The target was the transcriptional regulator TetR C-terminal Firmicutes type domain-containing protein from Latilactobacillus fuchuensis.

Target sequence: MVQPQVTKYYMGMALMTALSRQRKSKLTVTAFLKEAEICRTTFYNHFPDGICGLYRWLLEDRVLKEARETFEVGQWQAGCQVIIDFIASNATVCLNLYRFSDETERRRFFKRFAMDILDSFLLQHREQLTQTERDCFIDFYSDALIGQLEHWFESGLKLPKEQLNERVTFNLVHLQQLLAVNQ

Starting minibinder sequence: GEEYERLKEELIELLEEFLEETDNEGMKEFIDLVIENIDDFSIKDLKMFIKYIKILHKMFEEVENE

Folding the sequences together gives this model.
């Protein structure tokens, strides 16, 4: 029903609001529900995984839809730009999510972003690489991309988004050029 | 009908008012998405959303003051 969707939209907006300010401690489910005037039963009916489930849902359908569509057609540079622009434009929220997430959750998000870029790149270039080369490409570049994102967040997102985008895409752009010269 | 159109206008006005107060770009994008899809909401949904936006505004003020 549309009414359950309205409630989820509100919960997403409430979470964004709660995280848009500086907070001294991790946002708990109890504090969130009190601030947003949400019934606990209603919240867990929608998000059994709690706040983690809520922010995953928020990111997947609302914020990252454009990036996903862009990656799916092989436009990896444009998709990368969408994600980096989102993070830079929502620095307080993203830093709070980073600070309040455990290391496993942080790495899961960064890995997802890294794989989106690399899978999208391979849509355009798979036939120009052997299976062994594709495997090595994925292994090396996913770790490198995770590291770049990790360093950016640890610095408090101080590096300008254009410079981060260059760091994330530099080697892929040059590999793309080398592949074009060879065929 | 006329009630439906008035509720849509009220919701849009409340959302735009909140946009002017927020520096949160993700919130702005989210609100734009809601407005883009506003015709999918029933009268009941619109009334519920209007109530929610008022709670959201109160929540924004309380977080800012902490």
């Amino acid at each position: 029903m549309v009414q359950p969707q309205v409630t989820k939209y509100y919960m997403g907006m409430a979470l964004m609001t709660a995280l848009s300010r500086q907070r001294k401690s991790k946002l708990t489910v109890t504090a969130f529900l009190k601030e947003a005037e949400i019934c606990r039963t209603t919240f867990y009916n929608h998000f059994p995984d709690g706040i983690c489930g809520l922010y995953r849902w928020l990111l997947e359908d609302r914020v990252l839809k454009e990036a996903r569509e862009t990656f799916e057609v092989g436009q990896w540079q444009a998709g990368c730009q969408v994600i980096i622009d989102f993070i830079a434009s929502n620095a307080t929220v993203c830093l709070n999510l980073y600070r309040f997430s455990d290391e496993t959750e942080r790495r899961r998000f960064f890995k997802r972003f890294a794989m989106d870029i690399l899978d999208s790149f391979l849509l355009q270039h798979r036939e120009q690489l052997t299976q062994t080369e594709r495997d090595c490409f994925i292994d090396f570049y996913s770790d490198a991309l995770i590291g770049q994102l990790e360093h950016w967040f640890e610095s408090g997102l101080k590096l300008p988004k254009e410079q981060l985008n260059e760091r994330v895409t530099f080697n892929l752009v040059h590999l793309q050029q080398l592949l074009a010269v060879n065929q | 009908g006329e009630e439906y159109e008035r509720l849509k206008e009220e919701l849009i006005e409340l959302l735009e008012e909140f946009l002017e107060e927020t520096d949160n770009e993700g919130m702005k994008e989210f609100i734009d998405l809601v407005i883009e899809n506003i015709d999918d909401f029933s009268i009941k949904d619109l009334k519920m959303f209007i109530k929610y936006i008022k709670i959201l505004h109160k929540m924004f003020e309380e977080v800012e003051n902490e």

All structures and binding outcomes described here were computed, not measured.

## Variant 1: Leu33Ser/Met59Leu

Leu33Ser/Met59Leu was predicted to bind more weakly than the starting design. In binder helix 3, Met59 had lain against target Ala14, Thr17, Ala18, Glu35 and Ala36, whereas Leu33 in helix 2 only grazed target Arg62. A shorter, branched leucine may fit that alanine-rich patch less well, but the variant could not be placed reliably and the two effects were not separated.

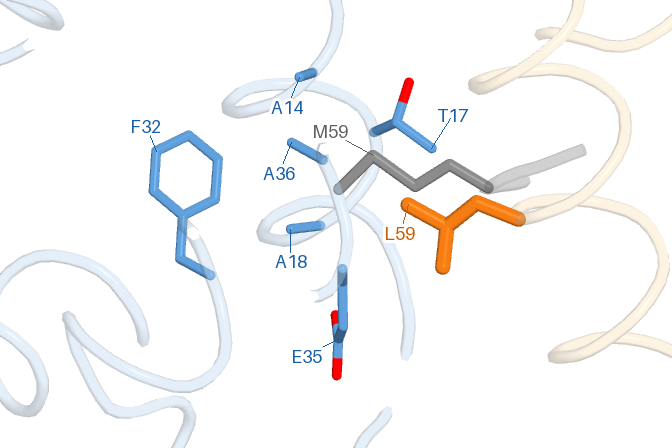
Met59Leu near target Ala14, Thr17, Ala18 and Ala36, with the old side chain gray, the new one orange and target residues blue. These views use one predicted model apiece and draw its polar contacts as dashes; the text counts only contacts that most of the models share.

## Variant 2: Phe18His/Tyr52Asp

Phe18His/Tyr52Asp gave a large predicted loss against the starting design, with no dependable binding mode. Binder Tyr52, in helix 3, had rested on target Tyr10, a ring contact that a small, charged aspartate cannot reproduce. Binder Phe18, in helix 1, had no stable target contact, so its replacement may have affected the fold instead.

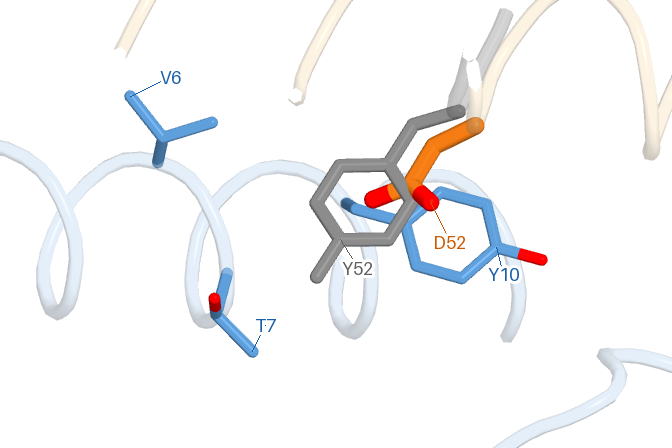
Tyr52Asp near target Val6, Thr7 and Tyr10, with the variant superimposed on the earlier pose.

## Variant 3: Leu56Met

With Leu56Met, computed binding went down, and the starting design remained the best so far. Leu56, in binder helix 3, had nestled among target Tyr10, Met13 and Ala14. Methionine is also hydrophobic, yet the variant's placement was uncertain, suggesting that this site needs leucine's compact, branched shape.

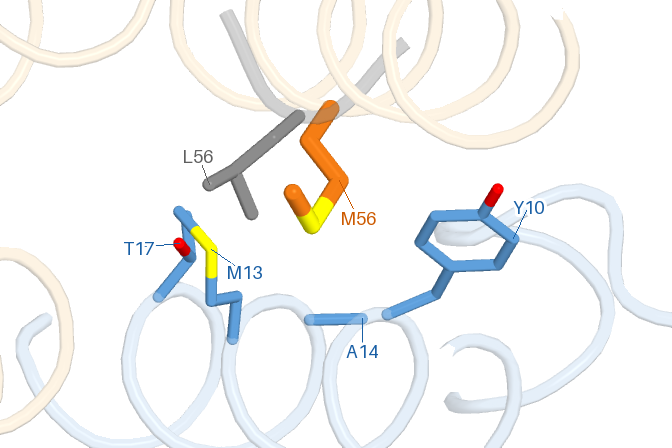
Leu56Met among target Tyr10, Met13, Ala14 and Thr17.

## Variant 4: Glu25Pro/Glu62Lys

Glu25Pro/Glu62Lys was predicted to bind more tightly and became the best design so far. Neither glutamate had touched the target consistently, nor did Pro25, while Lys62 in helix 3 brought its positive charge near the similarly charged target Arg21. These contacts did not explain the gain. Proline may have stabilized the start of binder helix 2, but neither mutation was tested alone.

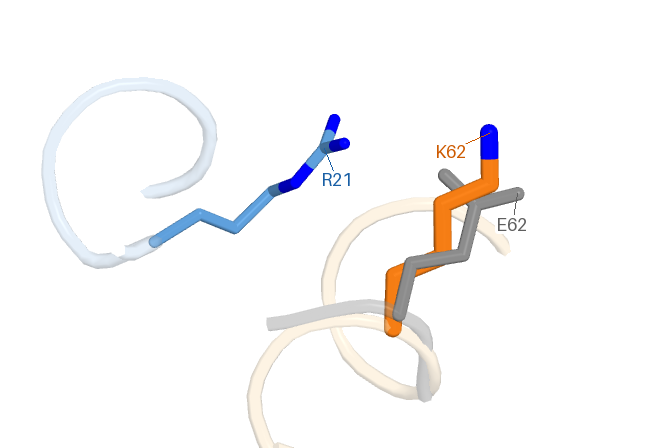
Glu62Lys beside target Arg21, with the old binder superimposed on the new pose.

## Variant 5: Phe30Ser/Leu56Trp

Phe30Ser/Leu56Trp was predicted to be strongly deleterious relative to the new best design. Phe30, in binder helix 2, had covered target Tyr9, Tyr10 and Met13, adjoining the patch under binder Leu56. No reliable pose emerged. Serine probably left a hydrophobic surface uncovered, and tryptophan may have been too bulky for the leucine site.

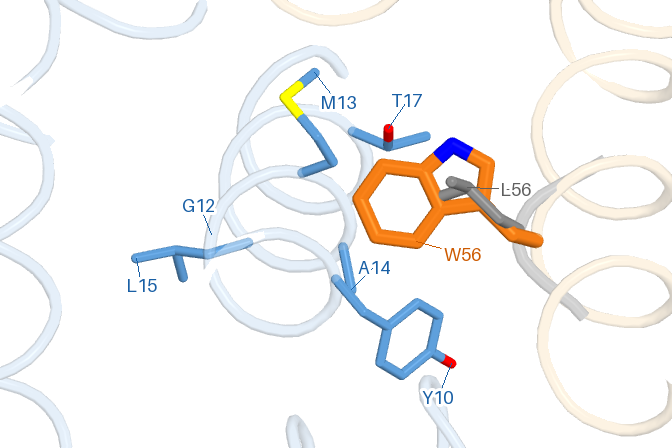
Leu56Trp near target Tyr10, Met13 and Ala14, with the variant overlaid on the earlier pose.

## Variant 6: Leu33Phe/Tyr52Ile

Computed binding fell sharply with Leu33Phe/Tyr52Ile. In the best design so far, binder Leu33 lay against target Tyr9 and binder Tyr52 against target Tyr10, but the variant had no trustworthy placement. Exchanging a flat ring for a β-branched isoleucine was a plausible cause, although added bulk at position 33 could also have contributed.

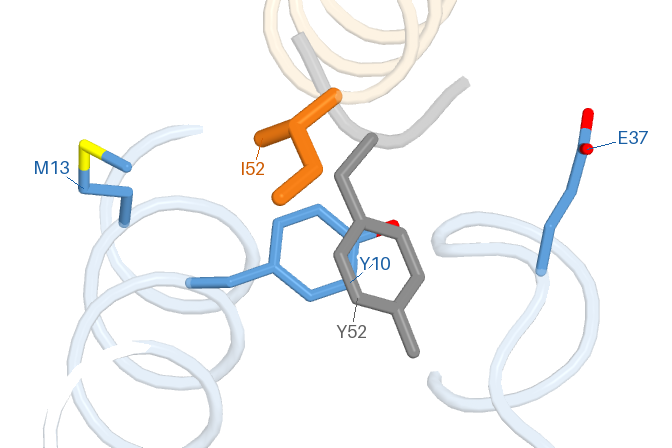
Tyr52Ile near target Tyr10, Met13 and Glu37.

## Variant 7: Ile55Thr

Ile55Thr produced a predicted loss and was not kept. Ile55, in binder helix 3, had contacted target Ala36 and Glu37. Threonine retained Glu37 but exchanged Ala36 for Tyr10, while binder Phe30 reached target Trp57. The new contacts apparently did not compensate for a smaller, more polar side chain.

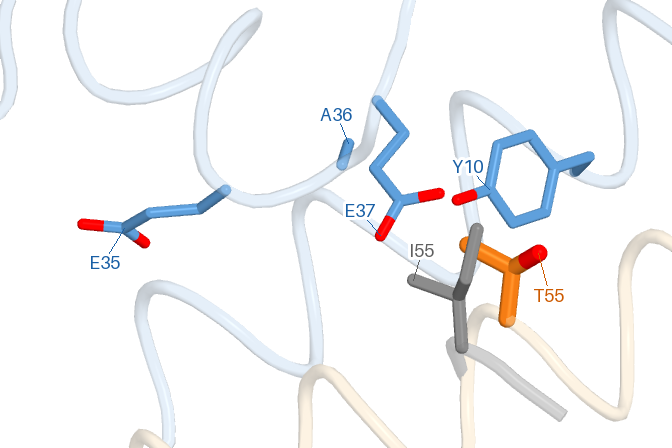
Ile55Thr near target Tyr10, Ala36 and Glu37.

## Variant 8: Phe41Met

Phe41Met was predicted to be beneficial and was carried forward. Phe41, in the loop between binder helices 2 and 3, had touched target Gln3 and Val6, whereas methionine made no persistent target contact. The contacts therefore did not account for the gain, though a more flexible side chain may have let the loop settle.

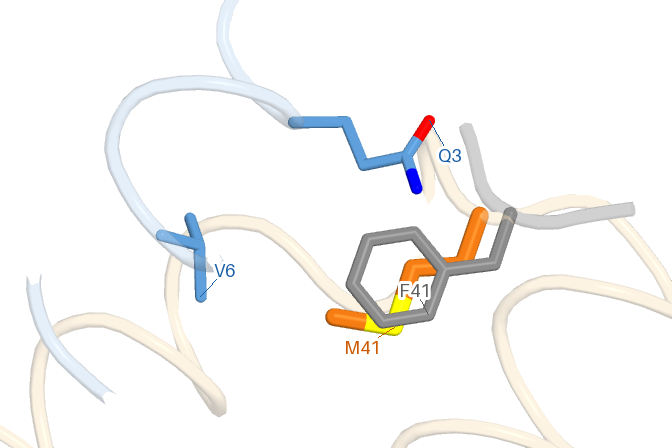
Phe41Met beside target Gln3 and Val6.

## Variant 9: Lys51Glu/Glu66Phe

The modelled interface deteriorated with Lys51Glu/Glu66Phe. Binder Lys51, in helix 3, had brushed target Glu37, and glutamate lost that contact, possibly through charge repulsion. At the binder's C-terminus, Phe66 lay against target Arg21 as Glu66 had, but binder Lys62 and Val63 no longer met that arginine. Either mutation could have been responsible.

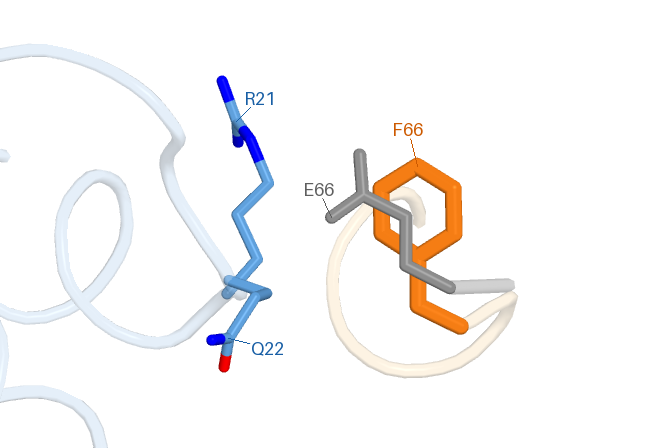
Glu66Phe beside target Arg21 and Gln22.

## Variant 10: Leu33Gln/Asp45Met

Leu33Gln/Asp45Met was predicted to bind far more weakly than the best design so far, and its position on the target was unresolved. Binder Leu33 had contacted target Val6 and Tyr9, a largely nonpolar surface probably ill suited to glutamine. Asp45, early in binder helix 3, had touched target Gln3, and methionine may have suited that polar neighbour less well.

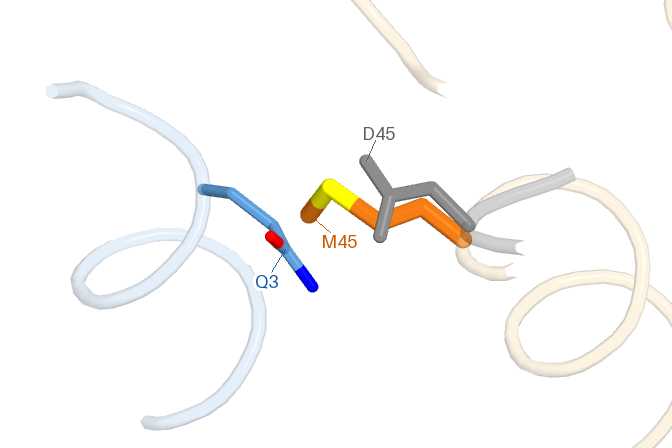
Asp45Met beside target Gln3, with the variant overlaid on the earlier pose.

## Variant 11: Asn37Met/Asp45His

Asn37Met/Asp45His caused a large predicted loss. In binder helix 2, position 37 exchanged target Val6 for Tyr9 while retaining Val2, and His45 added target Val6 to the existing Gln3 contact. The binder shifted: its Phe49 gained target Tyr10, but its Met59 and Val63 lost target Ala14 and Thr17, respectively. Larger side chains near the target's N-terminus may have displaced the far end of helix 3.

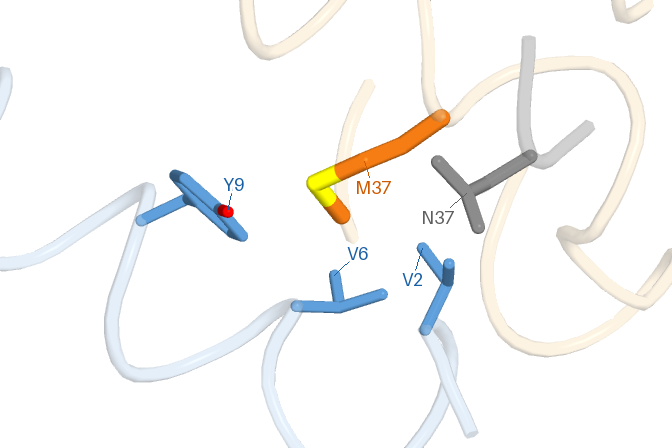
Asn37Met near target Val2, Val6 and Tyr9.

## Variant 12: Ile55Thr/Glu66Gln

Computed binding went up with Ile55Thr/Glu66Gln, and both mutations were carried forward. This time Thr55 preserved the contacts with target Ala36 and Glu37. Gln66 stayed against target Arg21 and hydrogen-bonded to the backbone of target Ser20 and Gln22, while binder Asp40 gained a main-chain hydrogen bond with target Met1. Unlike glutamate, glutamine can donate hydrogen bonds. Because Ile55Thr alone had been unfavorable, Gln66 was the likelier source of the gain, although that earlier variant lacked Phe41Met.

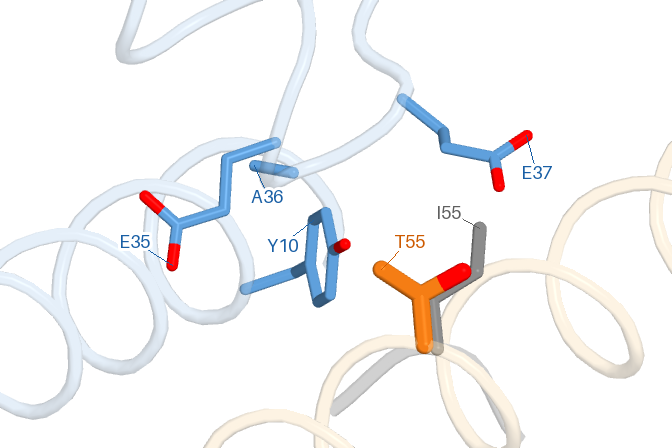
Ile55Thr with target Tyr10, Glu35, Ala36 and Glu37.

## Variant 13: Tyr52Leu

Against this new best design, Tyr52Leu was predicted to be strongly deleterious. Leucine kept target Tyr10 and also reached Met13 and Ala14, but the binder moved. Its Met48 and Phe49 came onto target Tyr10 as its Phe30 left, and its Met41 and Asp45 lost target Val2. The tyrosine thus appeared to hold the wider interface in register.

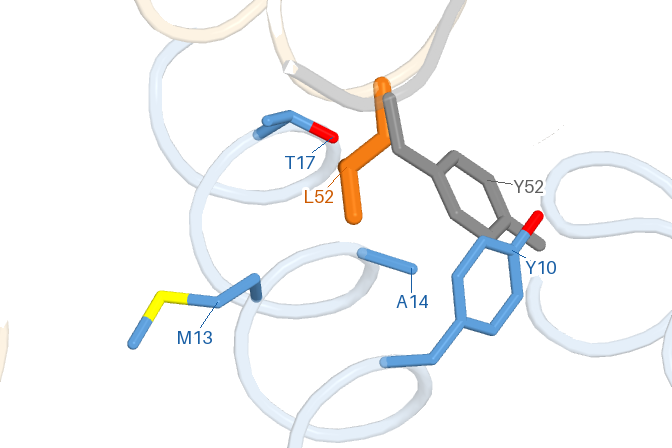
Tyr52Leu near target Tyr10, Met13 and Ala14, with the old binder superimposed on the new pose.

## Variant 14: Tyr52Ile

Tyr52Ile was predicted to bind much more weakly. Isoleucine still touched target Tyr10, and the only contact lost was between binder Asn37 and target Val6. Together with the leucine result, this suggested that hydrophobic contact alone was insufficient and that tyrosine's ring, or perhaps its hydroxyl, mattered.

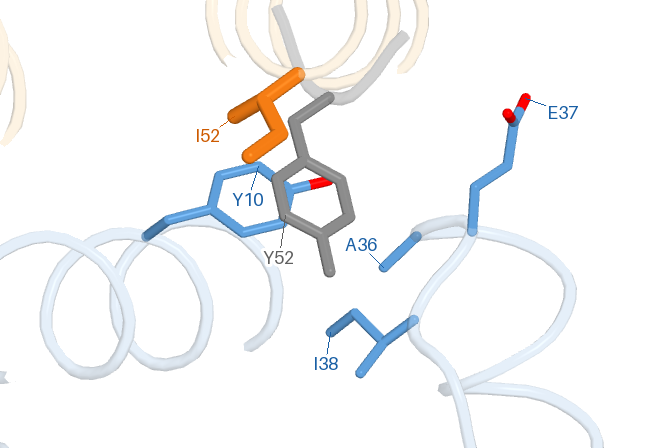
Tyr52Ile near target Tyr10, Glu37 and Ile38.

## Variant 15: Phe30Tyr/Leu33Phe

Phe30Tyr/Leu33Phe was predicted to be roughly neutral and was not adopted. Tyr30 retained target Tyr9, Tyr10 and Met13, and Phe33 added target Gln5 to Val6 and Tyr9. Binder Glu29, however, lost its hydrogen bond and packing with target Tyr9, so gains and losses may have cancelled. Tolerance of Phe33 here pointed to Tyr52Ile as the main liability in variant 6.

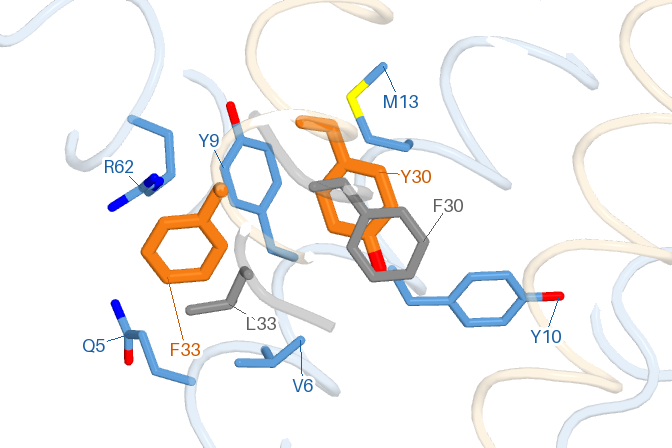
Phe30Tyr/Leu33Phe near target Gln5, Val6, Tyr9, Tyr10 and Met13.

## Variant 16: Phe30Met

The modelled interface deteriorated greatly with Phe30Met. Methionine kept target Tyr9 and Met13 but left Tyr10 for Gly12 and Leu58. As the pose changed, binder Gly26 and Met27 found new partners, while binder Glu29 lost target Tyr9 and binder Leu33 lost target Val6. A flexible chain apparently could not anchor helix 2 as an aromatic ring did.

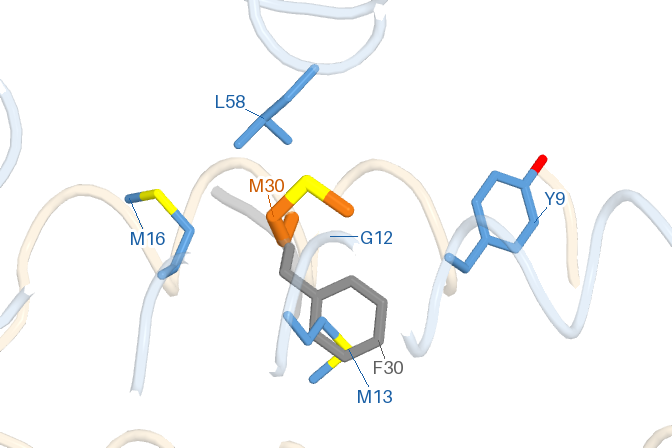
Phe30Met near target Tyr9, Gly12, Met13 and Leu58, with the old binder overlaid on the new pose.

## Variant 17: Asp45Phe/Tyr52Ile

Asp45Phe/Tyr52Ile led to a large predicted loss and no credible pose. Binder Asp45 had lain against target Val2 and hydrogen-bonded to its backbone, a bond that a phenylalanine side chain cannot form. Tyr52Ile, facing target Tyr10, had already been very costly alone, so the effect of Phe45 remained uncertain.

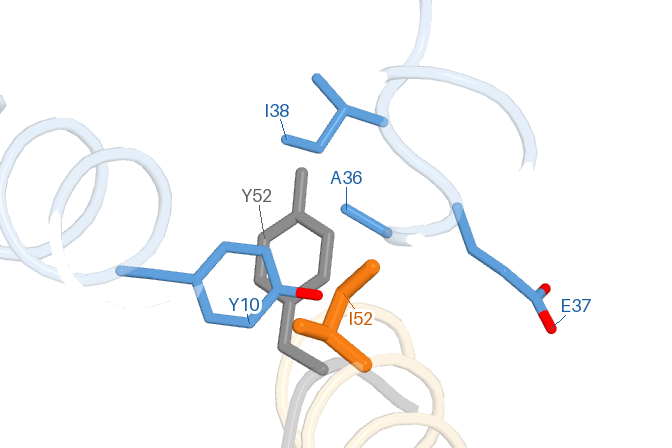
Tyr52Ile near target Tyr10, Glu37 and Ile38, with the variant superimposed on the earlier pose.

## Variant 18: Phe30Leu/Leu56Val

With Phe30Leu/Leu56Val, computed binding dropped steeply. Leu30 kept target Met13 but exchanged Tyr9 and Tyr10 for Gly12 and Leu58, and Val56 exchanged target Met13 for Thr17. The binder slid, separating its Glu29 from target Tyr9 and breaking that residue's salt bridge with target Arg62. The resemblance to Phe30Met suggested that the missing ring contributed, though the shorter valine may have too.

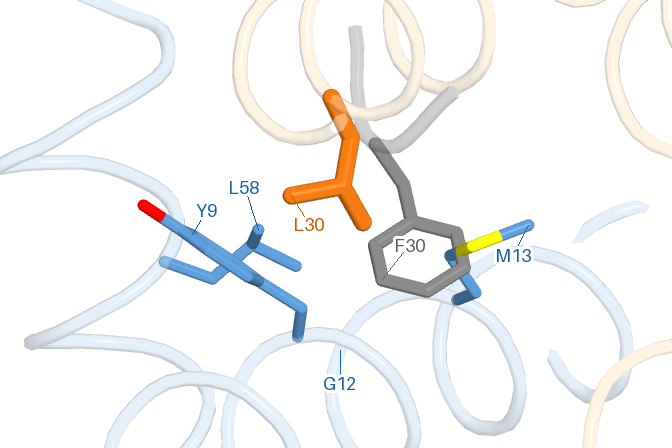
Phe30Leu near target Tyr9, Gly12, Met13 and Leu58, with the old binder overlaid on the new pose.

## Final design and target preferences

The best design overall was variant 12, carrying Glu25Pro/Phe41Met/Ile55Thr/Glu62Lys/Glu66Gln. It was predicted to bind far more tightly than the starting design, and its interface was modelled with confidence.

Final sequence: GEEYERLKEELIELLEEFLEETDNPGMKEFIDLVIENIDDMSIKDLKMFIKYIKTLHKMFEKVENQ

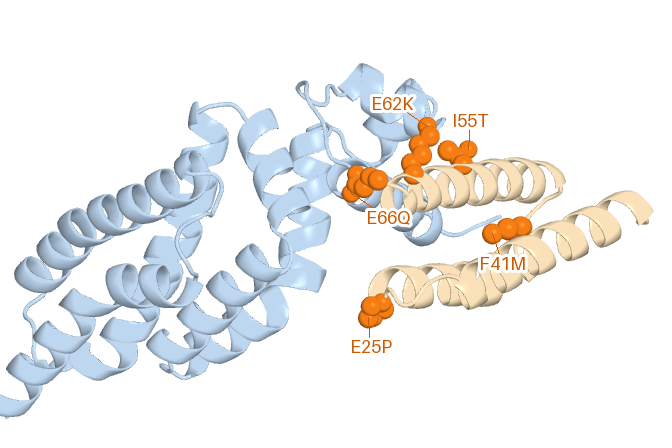
The final complex, with the target pale blue, the binder pale orange and side chains that differ from the start shown as orange spheres.

The predictions favored a hydrophobic face on binder helices 2 and 3, centred on target Tyr9, Tyr10, Met13 and Ala14. It called for an aromatic ring at binder position 30, tyrosine at 52 and leucine at 56. Less direct evidence, from paired mutations, supported leucine or phenylalanine at 33 and methionine at 59.

At the edges, the predictions favored a design with polar contacts: binder Asp45 and Gln66 bonded to the backbone of target loops, and binder Glu29 and Lys51 formed salt bridges with target Arg62 and Glu37, respectively. Methionine was preferred to phenylalanine at 41, Pro25 and Lys62 were supported only as a pair, and Thr55 only alongside Gln66.

The changes to avoid, according to the predictions, were aliphatic replacements at 30 or 52 and methionine at 56. Polar residues at 33 and bulky ones at 45 also fared poorly, though only in combinations. New contacts did not help when they came with a shift that broke existing ones.